A methionine in a β-strand lies at the heart of the binding site on this DUF190 domain-containing protein, beside a helix that carries both hydrophobic and charged side chains. The binder is a nanobody (VHH). Structures and binding effects alike come from computation, with no experimental measurement behind them.

Target sequence: MKVETQGVLLRMFIGESDQYRGMPLYHAIVLKIRELGMSGATVLRGVEGFGAHSRIHTANILRLSQDLPIVIEVIDTEERIRRLVEYLDRMVPEGLLMTVEGVRIIRYARTPGEGKGTPGQEKG

Starting nanobody: DVQLVESGGGLVQAGGSLRVSCAASGRTSSIQEMGWFRQAPGKEREFVAAILWILGITYYADSVKGRFTISRDSAKNTVYLQMNSLKPEDTAVYYCAAGGFIYLKRGPEERFYDYWGQGTQVTVSS

The two are predicted to dock like this:
Amino acid sequence: MKVETQGVLLRMFIGESDQYRGMPLYHAIVLKIRELGMSGATVLRGVEGFGAHSRIHTANILRLSQDLPIVIEVIDTEERIRRLVEYLDRMVPEGLLMTVEGVRIIRYARTPGEGKGTPGQEKG
Amino acid sequence: DVQLVESGGGLVQAGGSLRVSCAASGRTSSIQEMGWFRQAPGKEREFVAAILWILGITYYADSVKGRFTISRDSAKNTVYLQMNSLKPEDTAVYYCAAGGFIYLKRGPEERFYDYWGQGTQVTVSS
């Protein structure tokens, strides 16, 4: 069974050394995502990076320490992503660099009860 | 590679209403945020309102909260600014702006916007 839903991908760009109340900001954000009961988050560490002059200058958070960039990715419903962004607006008042994309979420699941008859036979 | 075209400006009496619109064309899939700025003669350009494109979250300058509403029509790649209870102090050229990133900062600064329209004149008479 194929299930398609509309979702949203949120990407957050921060510095590895950014702090929130005595812990790394990236960790604080992941903890909040978990607290909000969202479907999950992935933290990616960049091994090298640079930015366009104007974007780097306007995103002081990314230039603060010459840290390696951290990217946090979250895929969830539009409503849950909106709630997270509204919280982040209060959590990081000096600014947080993000992008948002609409995505189709595709899941393939077995039909309930099919495993009893022919567990190894998938139509495909 | 993104072009912004404002329309709907004009002359209106104090206390009246006006809606300006901004249509985006070109490489619009890169747009993350759209907003409005305004510049009165002899003054610096100032932030008015912004909307996050996909999420629809809105931000307003304190001077326009409760009177102005920003909205969007995703199918037409168009943003609107409904201006109610207009005052002579709202007289300005209104500029549409768009950016490829979201900066979670109250009262976004114009340096965060990559693309700009030519502006539309709004004149509020007393």

Residues are numbered sequentially along each chain, not by an antibody scheme. That methionine is the target's M98. At the start, the binder's CDR3 runs along its strand, CDR1 touches the strand further on, and CDR2 meets the helix around the target's V85. All edits are to the binder, and each variant is compared with the current lead, initially the starting nanobody.

## Variant 1

Q: How does I57->V/L104->R/R111->P affect binding?

A: Predicted binding is about the same, so the edits are not kept. In CDR3, L104 nestles among the target's V85, L88, D89, L96 and M98. Arginine gives up V85 and L88 but forms a salt bridge with D89 and keeps the backbone hydrogen bond to L96. The shorter V57 in CDR2 also loses V85, and P111 drops a contact with the target's T58. The salt bridge may offset the lost hydrophobic contact.

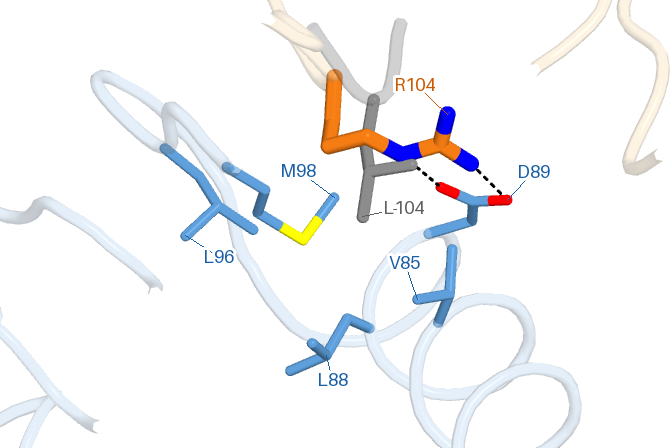
L104->R beside the target's V85, L88, D89, L96 and M98, with the old side chain gray, the new one orange and target residues blue. The close-ups each come from a single predicted structure, whose polar contacts are dashed; a bond that most other predictions lack is treated as absent in the text.

## Variant 2

Q: What follows from P108->S/F112->V?

A: This pair is predicted to strengthen binding and becomes the current lead. Neither CDR3 position touches the target steadily, before or after, although the binder's K105 gains contact with the target's E94. Replacing a rigid proline and a bulky ring may let the loop settle differently, but the contacts do not establish a cause.

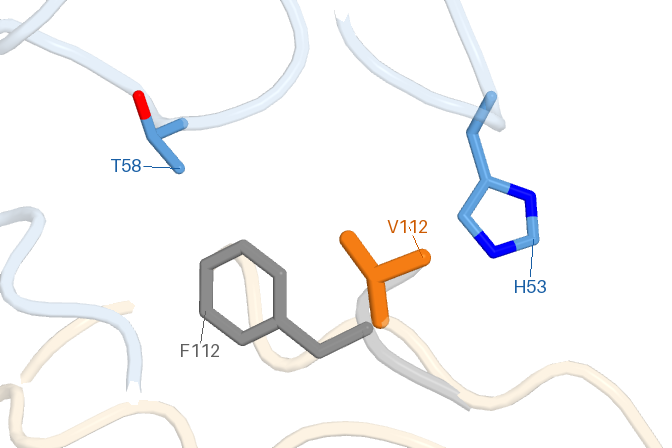
F112->V with the target's H53 and T58.

## Variant 3

Q: How does L55->I/Y59->F/I102->F fare?

A: It is predicted to weaken binding greatly and is dropped. In CDR2, L55 reaches the target's I81, R82, V85 and V100; isoleucine, which branches closer to the backbone, loses I81. F59 lacks tyrosine's hydroxyl and no longer meets the target's D89. In CDR3, F102 keeps the backbone hydrogen bond to M98 but loses V100. The binder's K105 finds new contacts around D89, yet L104 slips off V85. The hydrophobic fit seems to loosen in several places at once.

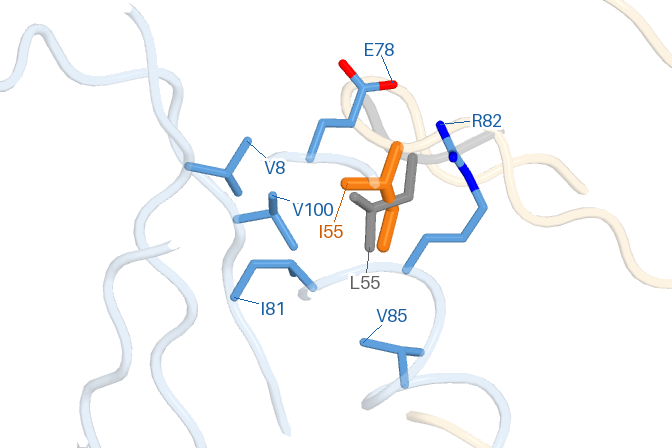
L55->I among the target's I81, R82, V85 and V100.

## Variant 4

Q: What does I102->F/Y103->V/R106->P do in CDR3?

A: Modelled binding weakens sharply, and the lead stands. The pose shifts: V103 takes over the backbone hydrogen bond to the target's M98 from position 102, while F102 moves against L97. The binder's L104 loses V85, L88 and its backbone bond to L96. Also gone are Y103's hydrogen bond to the target's H57 and R106's contacts with D89 and R90. The loop appears to have slid out of register with the strand.

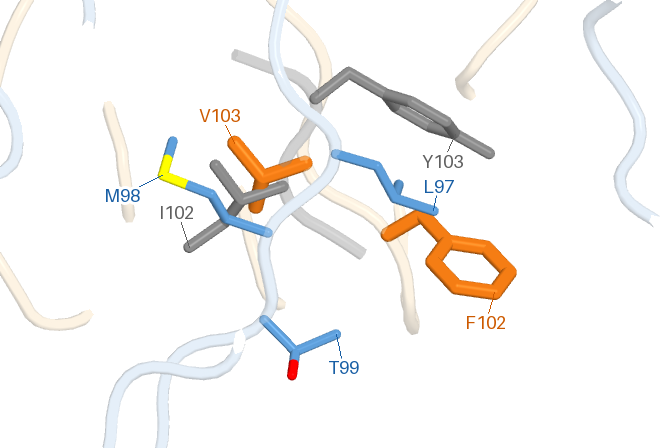
I102->F/Y103->V near the target's L97, M98 and T99, with the old binder laid onto the new pose.

## Variant 5

Q: Where does Q32->N/R106->K/G107->L leave the design?

A: Binding is predicted to strengthen, making this the current lead. In CDR1, the shorter N32 keeps the hydrogen bond to the target's V100 backbone but gives up glutamine's snug contact with T99 and V100. K106 only grazes the target's E94, where arginine bonded to the D89 backbone, and L107 makes no steady contact. These contacts do not explain the gain.

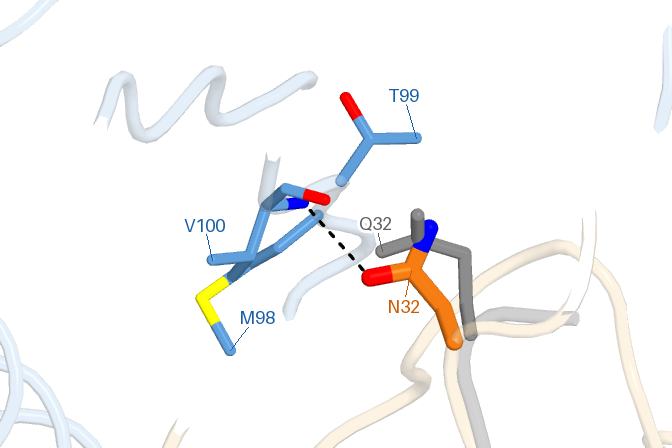
Q32->N beside the target's M98, T99 and V100.

## Variant 6

Q: What is the effect of I102->V/Y103->Q/L104->R?

A: A large weakening of binding is predicted, with no reliable pose, and the edits are discarded. In the lead, these CDR3 residues cover the target strand from G95 to V100. Valine shortens the side chain facing M98, and glutamine removes the ring lying against L97. Since R104 was tolerated in variant 1, the other edits or the combination may be responsible.

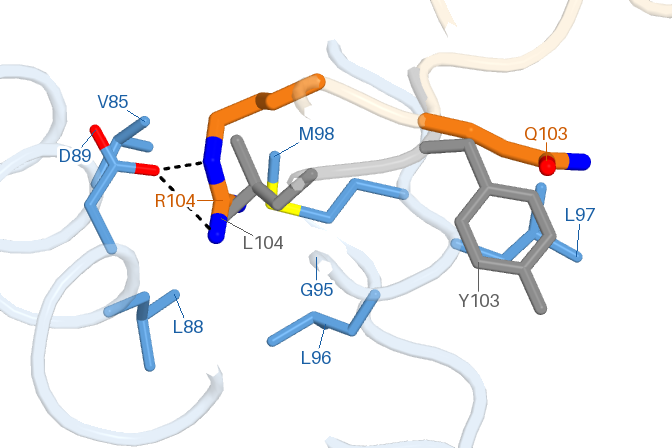
L104->R/Y103->Q near the target's V85, D89, L96, L97 and M98.

## Variant 7

Q: How does the design respond to I57->Q/I102->Y?

A: The variant is predicted to weaken binding severely, so the lead is unchanged. Its placement is too uncertain to read new contacts. In the lead, I57 rests against the target's R82, V85 and E86, and I102 against M98 and V100. A polar amide and a large ring may be poor substitutes for these compact hydrophobic side chains.

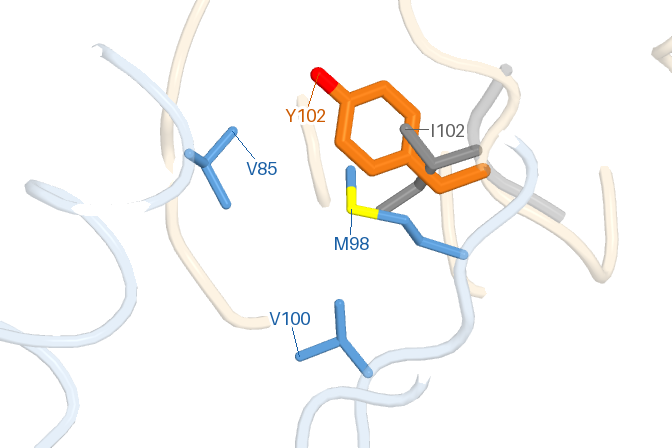
I102->Y with the target's V85, M98 and V100.

## Variant 8

Q: What happens with I54->F/I102->L/K105->R?

A: Predicted binding is far weaker, no dependable pose emerges, and the variant is set aside. The lead's I54, in CDR2, touches the target's V100 and E101, while K105 touches G95. Each edit preserves chemical class but changes size or branching, which suggests that shape matters here, though the culprit cannot be singled out.

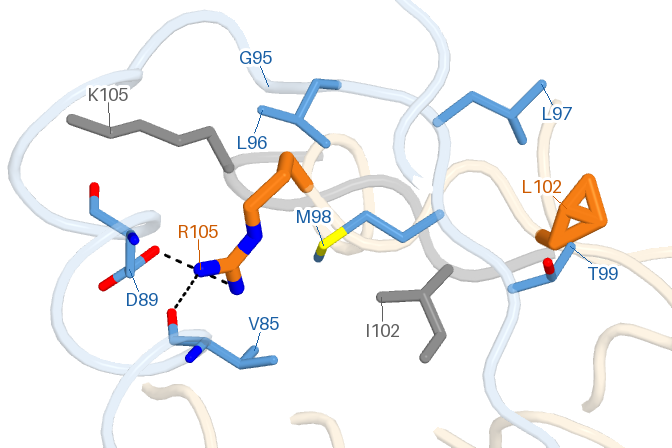
K105->R/I102->L near the target's D89, G95, L96 and M98.

## Variant 9

Q: What comes of I57->Y/Y59->K/F101->Y?

A: These edits are predicted to weaken binding substantially and are not retained. Y57 leaves the target's R82 and V85 and hydrogen-bonds to D89. K59 replaces tyrosine's hydrogen bond to D89 with a salt bridge, and the binder's K105 also pairs with that aspartate. Y101 touches L97 and T99 as phenylalanine did, while L104 loses side-chain contact with L96. Polar bonds crowded onto one acid, and probably exposed to water, seem not to repay the lost packing.

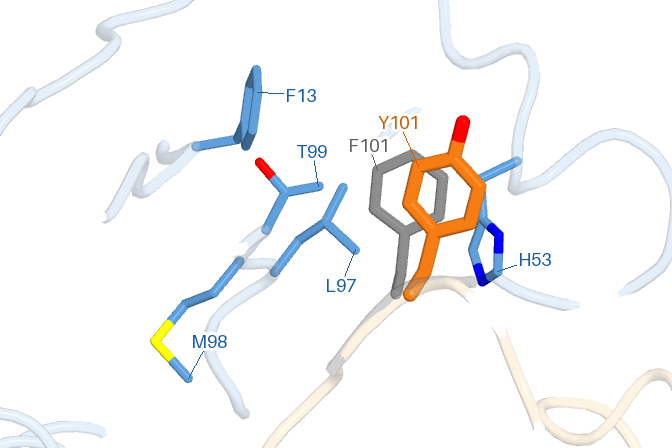
F101->Y near the target's L97, M98 and T99.

## Variant 10

Q: How does L52->S/Y103->F/L104->K compare with the lead?

A: Much weaker binding is expected, without a trustworthy pose, so the lead remains. In CDR2, L52 only brushes the target's V85, and F103 merely removes a hydroxyl from the ring beside G95 and L97. K104 puts a charge where leucine meets V85, L88, L96 and M98. That could be costly, but arginine's earlier tolerance argues against blaming charge alone.

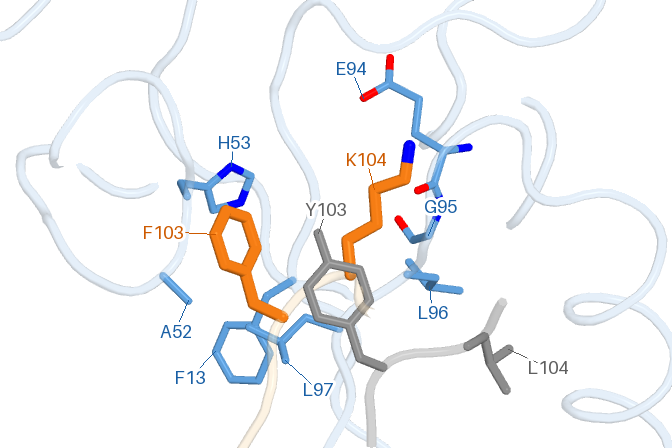
L104->K/Y103->F near the target's G95, L96 and L97, with the variant laid onto the earlier design's pose.

## Variant 11

Q: What does N32->Q/F101->A change?

A: Predicted binding hardly moves, and the lead is kept. Q32 regains contact with the target's T99 and V100 and retains the backbone hydrogen bond. A101, at the start of CDR3's contact with the strand, only skims L97, M98 and T99. Either the phenylalanine ring contributes little or the two edits offset each other.

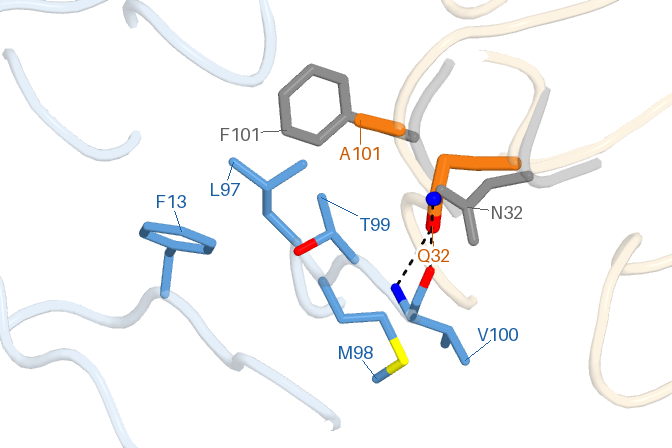
F101->A/N32->Q along the target's L97, M98, T99 and V100.

## Variant 12

Q: What results from E33->V/K105->G/E110->P?

A: The trio is predicted to strengthen binding and takes over as the current lead. Position 33 in CDR1 and position 110 in CDR3 make no steady target contact in either form. K105 touched the target's G95, whereas G105 lies lightly against D89, P93 and G95. Glycine may ease a turn and proline may stiffen the loop, while removing glutamates could reduce repulsion from this acidic site. The contacts alone cannot settle it.

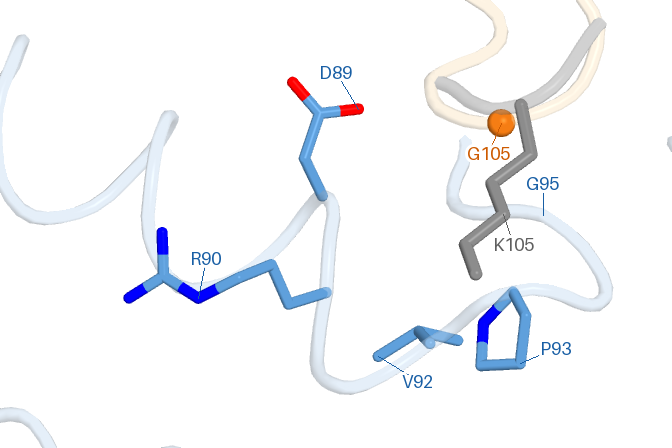
K105->G near the target's D89, P93 and G95.

## Variant 13

Q: How does L52->I/L55->E/L104->I turn out?

A: Computed binding weakens drastically, the pose is uncertain, and the edits are rejected. E55 introduces an acid where leucine meets the target's I81, V85 and V100, and burying it would be costly. I52 and I104 both change the branching of leucines near V85, which may further disturb the fit.

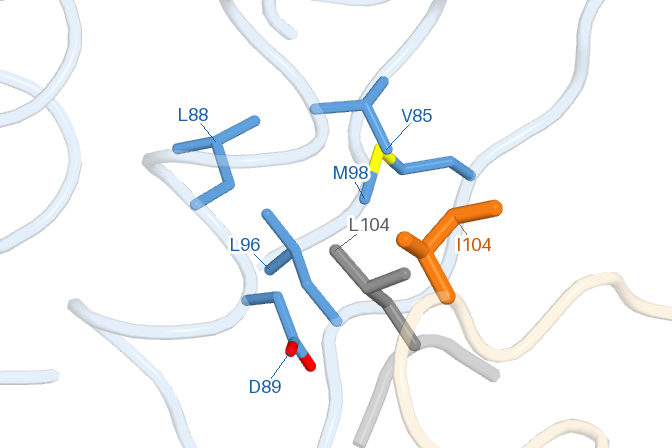
L104->I among the target's V85, L88, D89, L96 and M98.

## Variant 14

Q: What difference does S30->T/G99->A/Y103->R make?

A: Predicted binding stays about level, so nothing is carried forward. The binder's positions 30 and 99 have no steady target contact before or after. R103 loses tyrosine's contact with the target's I61 but still lies against L97, plausibly through the hydrocarbon part of its side chain. An aromatic ring seems optional here.

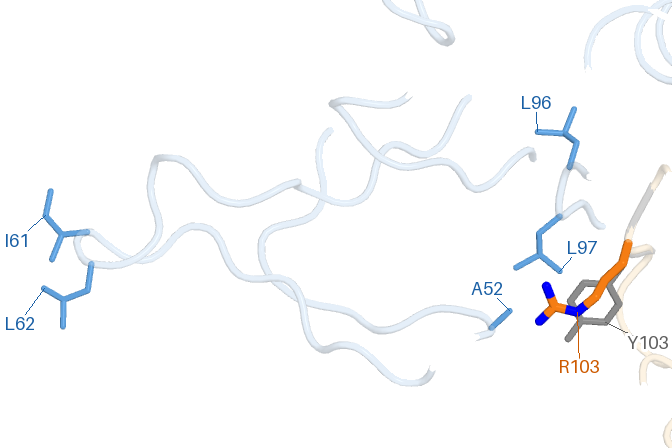
Y103->R beside the target's I61 and L97.

## Variant 15

Q: How does G99->A/F101->A perform?

A: It is predicted to leave binding essentially unchanged, and the lead holds. A99 stays clear of the target. A101 makes only faint contact with the target's L97, M98 and T99, and the binder's Y103 loses I61. With no edit at position 32 to compensate, this supports the idea that the F101 ring adds little.

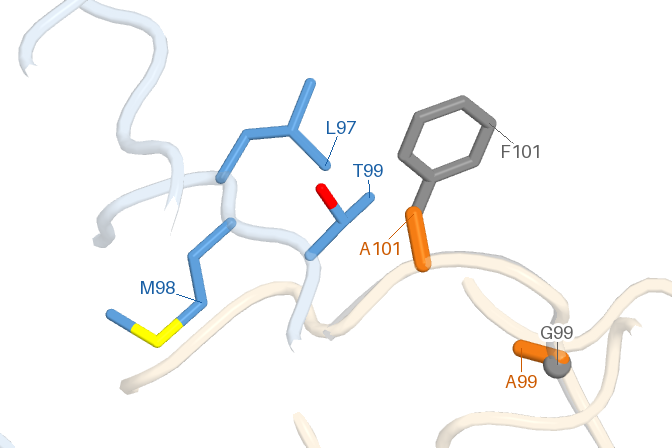
F101->A/G99->A near the target's L97, M98 and T99.

## Variant 16

Q: What is the outcome of I54->D/L55->R/E109->D?

A: The edits are predicted to weaken binding heavily, with no credible pose, and are abandoned. In the lead, I54 and L55 both touch the target's V100, while E109 has no steady contact. D54 would bring an acid near the target's E101, and R55 a base near its R82. Like-charge repulsion and lost hydrophobic contact are plausible causes.

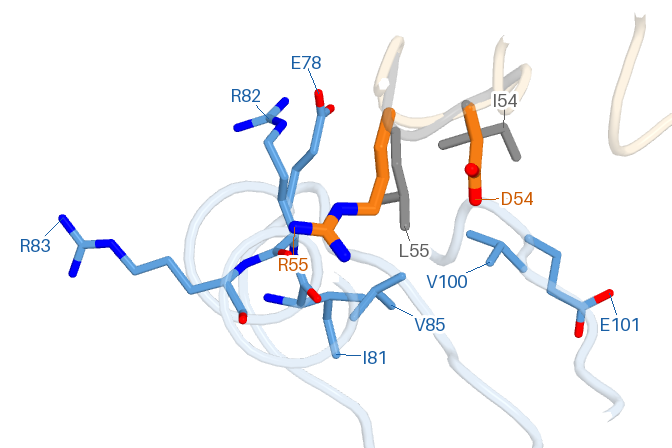
L55->R/I54->D near the target's I81, R82, V85, V100 and E101, with the variant laid onto the earlier design's pose.

## Variant 17

Q: What does F101->A/Y103->R do?

A: Binding is predicted to be much the same, so the lead is unchanged. A101 again just grazes the target strand, and R103 keeps L97 while losing I61. Both rings can apparently go together, perhaps because the neighbouring I102 and L104 do most of the anchoring.

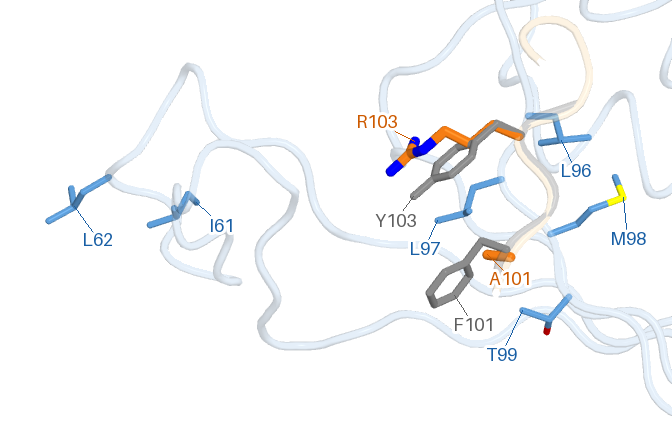
Y103->R/F101->A near the target's I61, L97, M98 and T99.

## What the target wants

The best design is variant 12, which carries Q32->N/E33->V/K105->G/R106->K/G107->L/P108->S/E110->P/F112->V. It is predicted to bind far more strongly than the start, and its interface is modelled with confidence.

Final nanobody: DVQLVESGGGLVQAGGSLRVSCAASGRTSSINVMGWFRQAPGKEREFVAAILWILGITYYADSVKGRFTISRDSAKNTVYLQMNSLKPEDTAVYYCAAGGFIYLGKLSEPRVYDYWGQGTQVTVSS

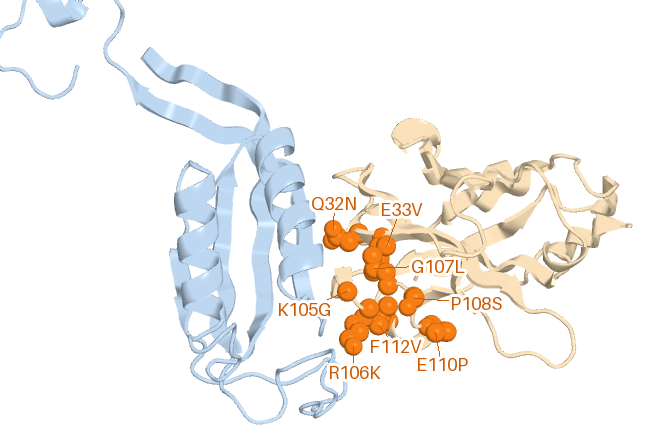
The final complex, with the target pale blue, the binder pale orange and side chains that differ from the start as orange spheres.

The predictions favor a CDR3 paired with the target strand, through backbone hydrogen bonds from I102 to M98 and from L104 to L96. They favor isoleucine at 102, since every variant replacing it does far worse, though always alongside other edits. Leucine suits position 104, which bridges strand and helix.

In CDR2, they favor the aliphatic I54, L55 and I57 against the target's I81, R82, V85 and V100, with Y59 hydrogen-bonding to D89. Either amide side chain at binder position 32 can bond to the V100 backbone. Positions 101 and 103 are more forgiving, accepting alanine and arginine respectively.

The predicted gains come from grouped edits at the rim of the interface or away from it, mostly in CDR3 from position 105 onward. The predictions disfavor charges at 54 and 55, changes of shape at 55 and 102, and trading hydrophobic contact for more bonds to the target's D89.